User: How does a nanobody grip a site that mixes exposed strand backbone and nonpolar side chains with acidic groups? The target is a carboxypeptidase regulatory-like domain-containing protein from Pseudomonadota.

Target sequence: MAASLCSASFAHTPLCACYGNGDGTVLCEGGFSDGASAAGIAMKVVDGTGNAIVDGKMDSNSEFEFTAPEGPYSVVFEGGEGHQIVIPSTDIAQ

Starting nanobody: QVQLVESGGGSVQAGGSLRLSCAASGRTDRISYMAWFRQAPGKERENVAVIIWASGTTYYAESVKGRFTISRDNAKNTVYLQMNSLKPEDTAVYYCAATRYHIIDYGDEALYDYWGQGTQVTVSS

Backbone model:
Amino acid sequence: MAASLCSASFAHTPLCACYGNGDGTVLCEGGFSDGASAAGIAMKVVDGTGNAIVDGKMDSNSEFEFTAPEGPYSVVFEGGEGHQIVIPSTDIAQ
Amino acid sequence: QVQLVESGGGSVQAGGSLRLSCAASGRTDRISYMAWFRQAPGKERENVAVIIWASGTTYYAESVKGRFTISRDNAKNTVYLQMNSLKPEDTAVYYCAATRYHIIDYGDEALYDYWGQGTQVTVSS
Repeated sequence: MAASLCSASFAHTPLCACYGNGDGTVLCEGGFSDGASAAGIAMKVVDGTGNAIVDGKMDSNSEFEFTAPEGPYSVVFEGGEGHQIVIPSTDIAQ
Repeated sequence: QVQLVESGGGSVQAGGSLRLSCAASGRTDRISYMAWFRQAPGKERENVAVIIWASGTTYYAESVKGRFTISRDNAKNTVYLQMNSLKPEDTAVYYCAATRYHIIDYGDEALYDYWGQGTQVTVSS
């Protein structure tokens, strides 16, 4: 009877959550829908003129922290296989 | 540990309107997206509307554009779905959903962490 018919998806969909810490820094947490770690996944912070301000990686805890630049910016989670998540600063809760 | 409770479902004749509510409680401080999904008899559950909590940006399924409006009240941790010009094909159980993630496929139900119990909407001709 069990409805655990798991021939369904073990999809490897990028996940990223970013939120402000209240002190001008932003913490992002990454992962994948199949439970895989986002450690080492490339992360970028791009300002409103298109310049990459930060070019880094998720740490061993699948976290990435940066100081929010002044003005508009976007966080880019480079999820691999041509999949990326682009998070405009307006979508990040402070 | 987010709980979602839908209300406002019911029966209405075609052309009518209903307003659904979804109250969120618990650890709501980190919700990134809230959404409405629906499941009609014999069909797969499908996304209806999405709202990005911080910016208020909205997205809609093509089948409901111009008729449905998703909105939020941040003070009450509540989202609404205003459904106008209802059609019999809108008959479904409507579910509220939320996720803490910024996701690339707003309509993929597998990416939503929290779900309400659903509320029935029935549109008769």

Reply: It has to cover the nonpolar surface while giving buried polar groups a partner. Here every structure and outcome comes from computation, not from an assay. Numbering is sequential along each chain, not by an antibody scheme.

User: The first round is I52T+R100Q+L111T. Binder I52 rests on target D91, R100 forms a salt bridge with target E29, and L111 lies against target T13.

Reply: This is expected to be a much weaker binder, and no reliable complex emerges. Losing a charge pair and two nonpolar side chains may be too much at once.

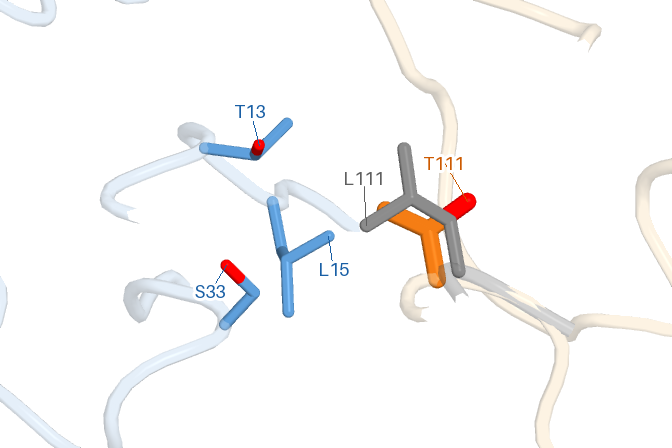
L111T is shown near target T13, L15 and S33, with the old side chain gray, the new one orange and target residues blue. Each close-up shows one of several predicted models, with close polar atoms joined by dashes; only those that persist from model to model count as bonds in the text.

User: What about A54V+Y101W? Binder A54 touches target D91, and Y101 covers target L15, C16 and A17.

Reply: It ranks better and becomes the best design so far. W101 covers the same strand, V54 also reaches target A93, and binder I104 gains target H83, though binder H102 leaves A17. The larger side chains probably bury more surface, but neither can take sole credit.

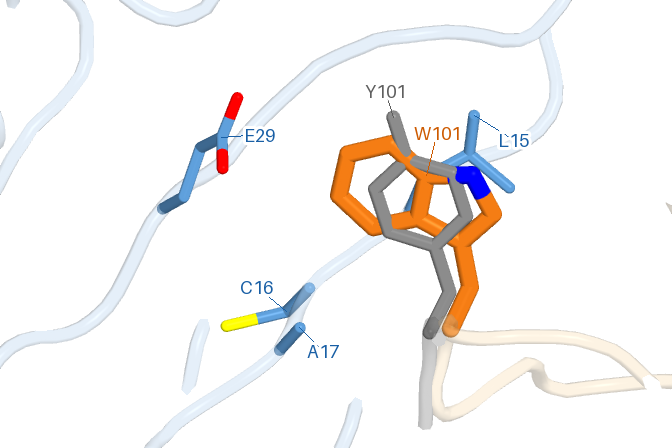
Y101W is shown with target L15, C16, A17 and E29.

User: Next is R30E, in CDR1. Binder R30 lies against target Y19 and makes a backbone hydrogen bond to it.

Reply: A weaker binder is expected. The hydrogen bond survives but the packing goes, suggesting that arginine's long side chain suits the aromatic ring better than glutamate does.

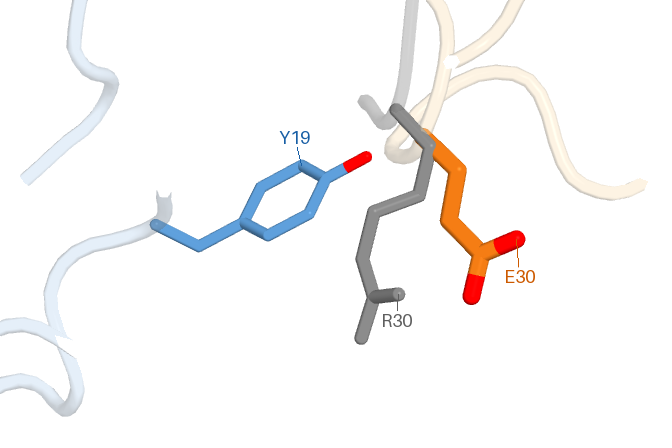
R30E is shown beside target Y19.

User: And R30G, at that same contact with target Y19?

Reply: It also ranks worse. G30 has no lasting target contact, and a new one between binder V54 and target I92 does not compensate. Again, the side chain seems to matter.

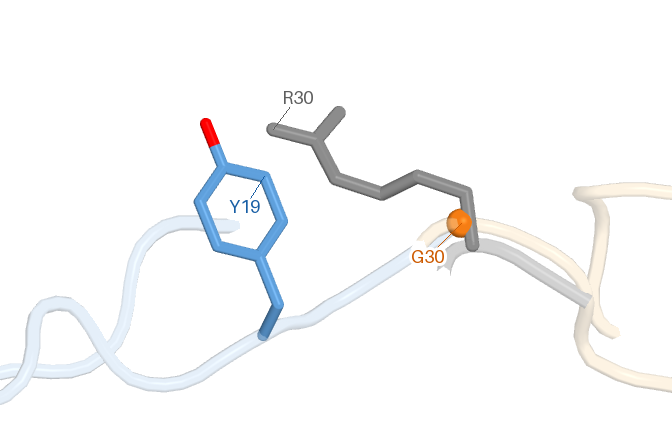
R30G is shown beside target Y19.

User: How does S55L+L111I fare? Binder S55 hydrogen-bonds to target D91, while L111 now only grazes target T13, L15 and S33.

Reply: It ranks far worse, with no dependable placement on the target. Leucine may crowd D91 while offering no hydroxyl, although L111I could contribute.

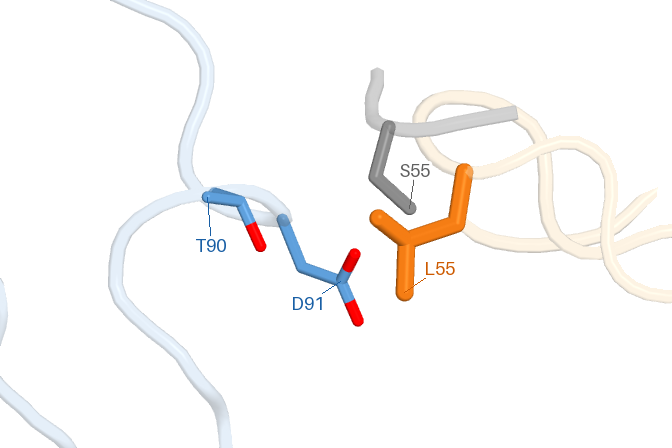
S55L is shown with target T90 and D91.

User: Take W101D+L111Q. Binder W101 covers target L15 through A17, and L111 makes those same light contacts.

Reply: This is expected to be a far weaker binder, and the prediction settles on no convincing complex. Aspartate plausibly hurts by replacing a broad ring with negative charge near target E29, but it is not tested alone.

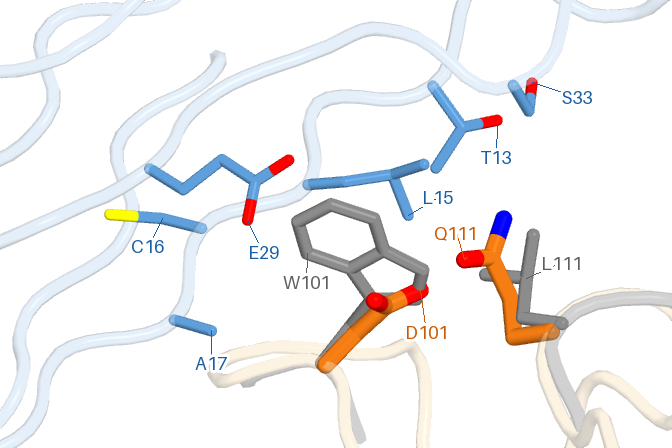
W101D+L111Q, laid onto the earlier design's pose, is shown with target T13, L15, C16, A17, E29 and S33.

User: What of I52L+L111Y? Binder I52 sits on target D91, and L111 brushes the patch around target T13.

Reply: The pair ranks worse. Y111 hydrogen-bonds to T13 and presses on target S33, but L52 nearly loses D91 and binder I104 leaves target I85. The losses apparently outweigh the gains.

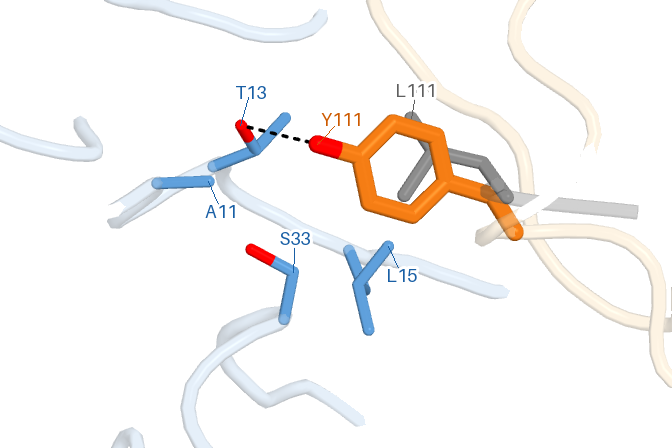
L111Y is shown with target A11, T13, L15 and S33.

User: Now R30E+R100M+L111V. In this model both binder arginines make backbone hydrogen bonds to target Y19, R30 also leans on it, and L111 skims target T13.

Reply: Expect a much weaker binder. V111 settles against target T13 and L15, but E30 loses contact and M100 only grazes target A17. R30E already hurts alone, and removing a second positive charge from this acidic neighborhood may add to the cost.

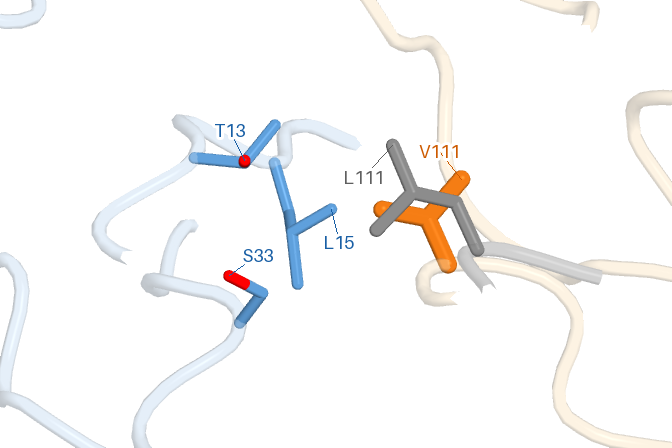
L111V is shown with target T13, L15 and S33.

User: What does I103V do? Binder I103, in CDR3, only just reaches target L15.

Reply: It ranks better, so it is carried forward. V103 lightly touches target P14, L15 and I85, while binder I104 loses I85. These contacts do not clearly explain the gain; perhaps the smaller side chain lets the loop settle.

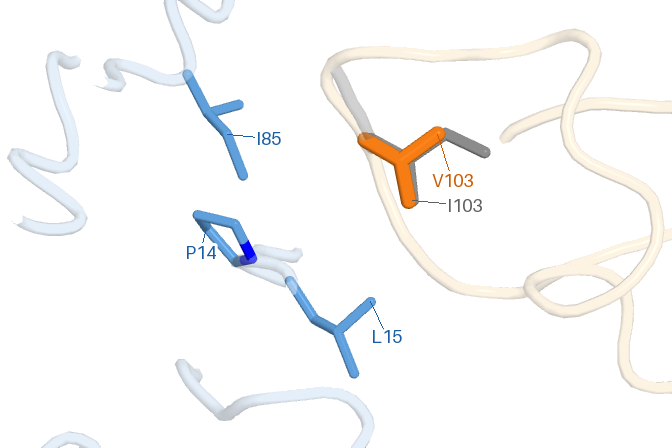
I103V is shown with target P14, L15 and I85.

User: And I52V, where the binder's isoleucine meets target D91?

Reply: The ranking is about the same, and I52 stays. Valine keeps the contact, so the extra carbon appears dispensable.

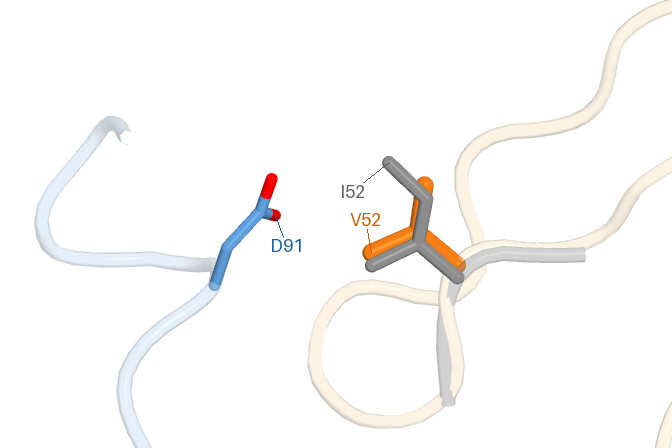
I52V is shown beside target D91.

User: Consider S32P+V54A+T57S. Binder V54 touches target D91 and A93, while S32 and T57 have no consistent contact.

Reply: It ranks far worse. A54 touches target D91, I92 and A93, and P32 grazes target Y19. In CDR3, H102 gains target A17 and a hydrogen bond to D91's backbone, W101 loses A17, and I104 trades target P14 and H83 for I85. Proline may distort the loops, but no substitution is isolated.

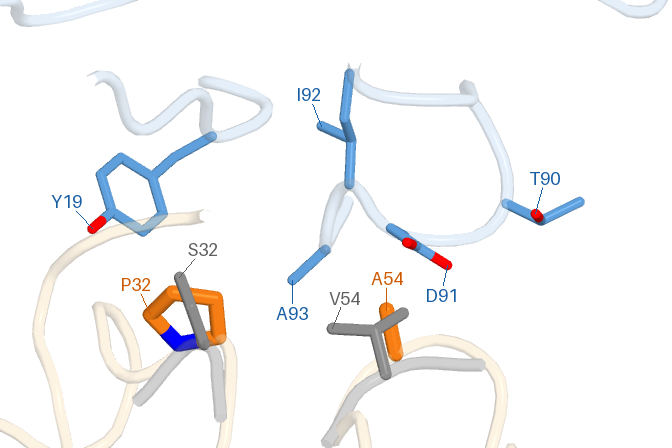
V54A and S32P are shown with target Y19, T90, D91, I92 and A93.

User: What about V54H+W101F? Binder V54 meets target D91 and A93, and W101 now spans target L15, C16, A17 and E29.

Reply: A far weaker binder is expected. H54 adds target I92 and binder H102 touches D91, but F101 falls short of E29. The smaller ring, the more polar histidine or both could be responsible.

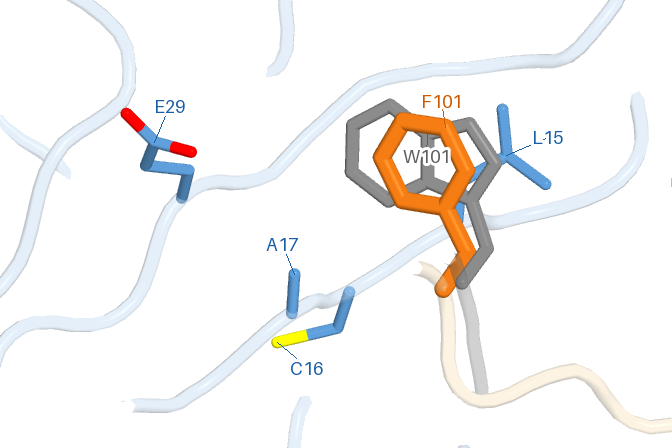
W101F is shown with target L15, C16, A17 and E29.

User: Then R30N+I104M. Binder R30 hydrogen-bonds to and rests on target Y19, and I104 lies on target P14 and H83.

Reply: This ranks worse. Both new residues keep those partners, N30 through a backbone hydrogen bond plus packing, but binder W101 loses target E29. Keeping the same neighbors evidently does not guarantee the same fit.

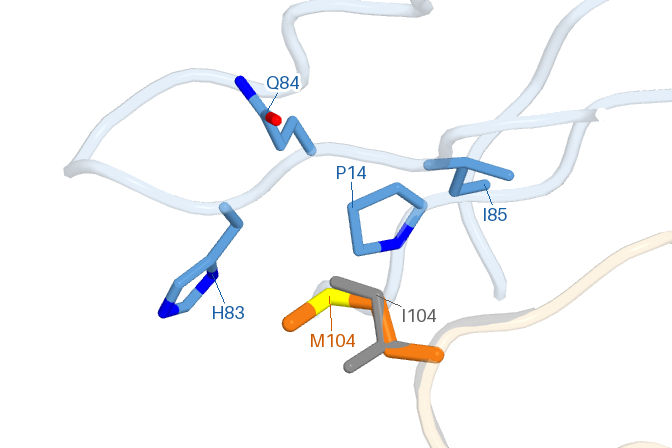
I104M is shown with target P14, H83, Q84 and I85.

User: How about R30Y+R100V? Binder R30 engages target Y19, and R100 here pairs with target E29.

Reply: It is expected to be a much weaker binder. Y30 touches Y19 without the hydrogen bond, and V100 scarcely reaches target A17. Binder H102 gains a hydrogen bond to target C16's backbone and I104 regains target I85, but losing both arginines' polar interactions probably costs more.

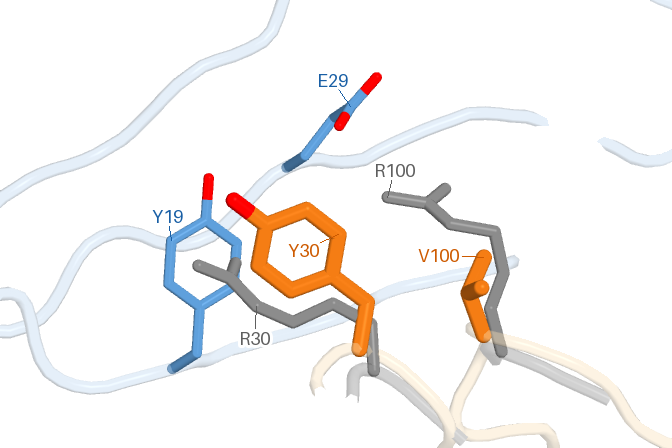
R30Y+R100V is shown with target Y19 and E29.

User: And I52F+S55G? Both binder residues contact target D91, S55 by a hydrogen bond, and S55 also touches target T90.

Reply: The ranking is essentially unchanged, and the pair is not kept. F52 rests on D91, and G55 makes a backbone hydrogen bond to it. That may replace serine's bond, though the two substitutions could also offset each other.

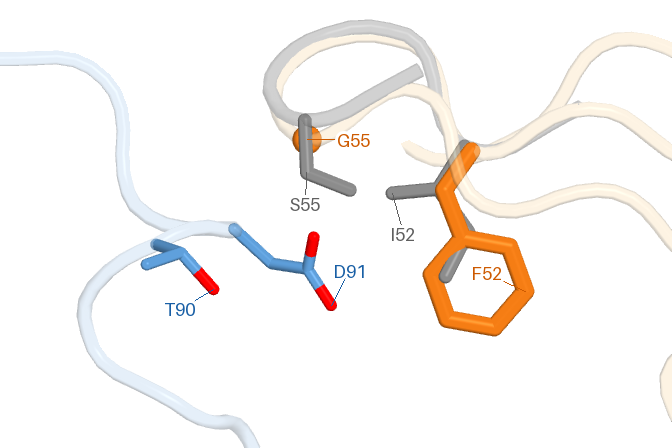
S55G and I52F are shown with target T90 and D91.

User: What happens with D29S? Binder D29 has no lasting target contact.

Reply: It ranks worse. S29 makes none either, yet binder W101 loses target E29. The cause is unclear and may lie in loop shape.

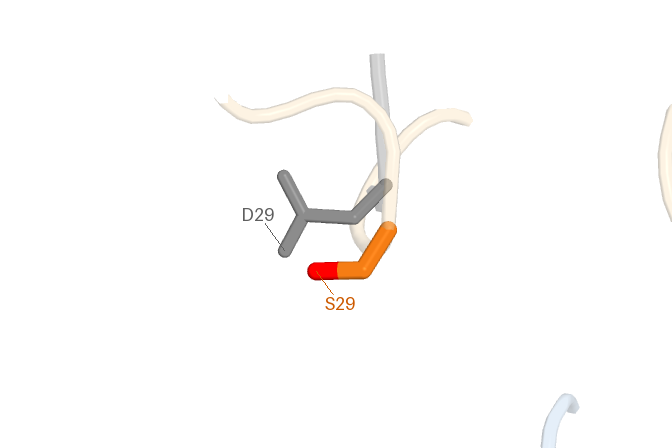
D29S is shown with no target residue close enough to draw.

User: Now S32A+I52V+H102F. Binder S32 makes no steady contact, I52 touches target D91, and H102 rests on target I87 while pairing backbone to backbone with target C16.

Reply: This is expected to be a stronger binder and becomes the best design so far. F102 keeps the backbone bond and lies against C16, I87 and D91. V52 retains D91, and A32 stays off the target. Since I52V alone was neutral, the more hydrophobic ring is a plausible cause, but S32A may help.

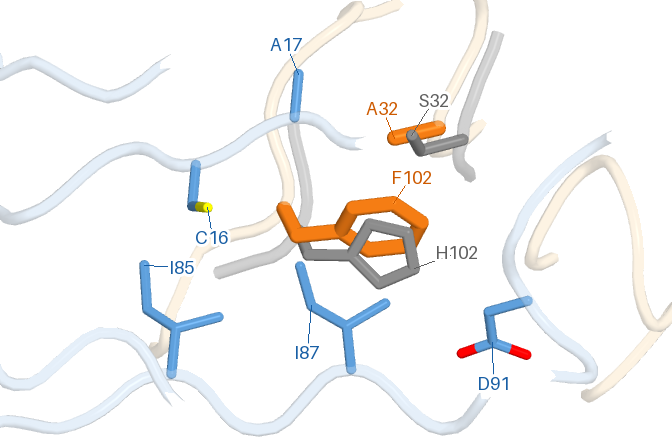
H102F and S32A are shown with target C16, A17, I85, I87 and D91.

User: And V54G? Binder V54 now covers target D91, I92 and A93.

Reply: It ranks worse. G54 only brushes target T90 and D91, and binder W101 loses target E29. Valine's side chain probably supplies useful packing here.

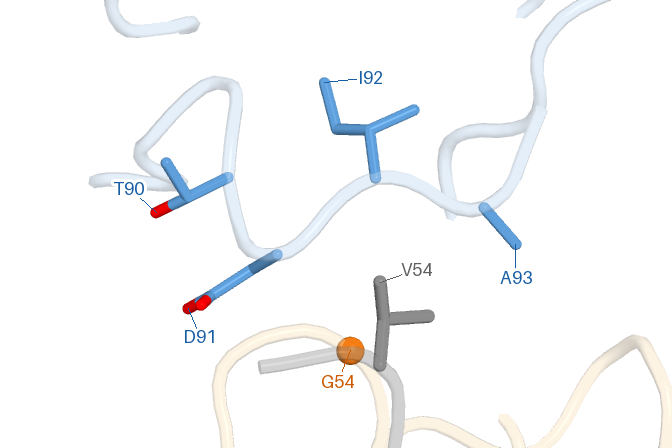
V54G is shown with target T90, D91, I92 and A93.

User: Which design is best overall, and what does this target want?

Reply: The best carries S32A+I52V+A54V+Y101W+H102F+I103V. It ranks far better than the start, with a confidently predicted interface.

Final sequence: QVQLVESGGGSVQAGGSLRLSCAASGRTDRIAYMAWFRQAPGKERENVAVIVWVSGTTYYAESVKGRFTISRDNAKNTVYLQMNSLKPEDTAVYYCAATRWFVIDYGDEALYDYWGQGTQVTVSS

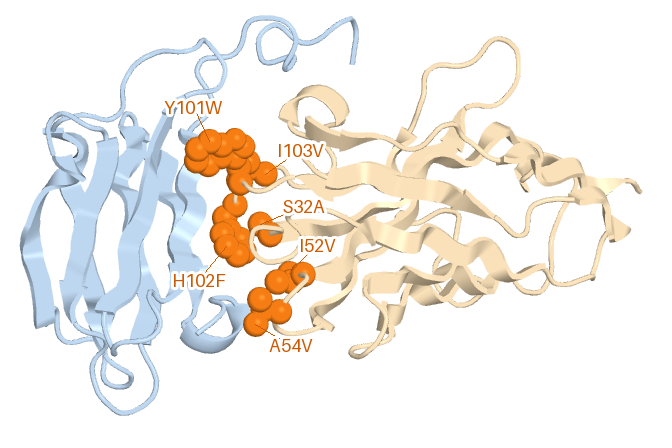
The final complex shows the target in pale blue, the binder in pale orange and the side chains that differ from the start as orange spheres.

The predictions favor a largely hydrophobic CDR3 along the target's strands. Binder W101 spreads over target L15 to A17 and reaches E29, while F102 pairs with target C16's backbone and covers I87. Valine suits binder 103, I104 rests on target P14, H83 and Q84, and L111 meets target T13.

In CDR2, they favor valine at 54 against target D91 to A93, valine or isoleucine at 52, and a small residue at 55 that can hydrogen-bond to D91. In CDR1, they favor keeping R30 on target Y19, along with D29.

They argue against glycine at 30 or 54 and glutamate at 30. Evidence from combined substitutions also cautions against leucine at 55, aspartate or phenylalanine at 101, and replacing R100, even though it has no steady contact in the final model.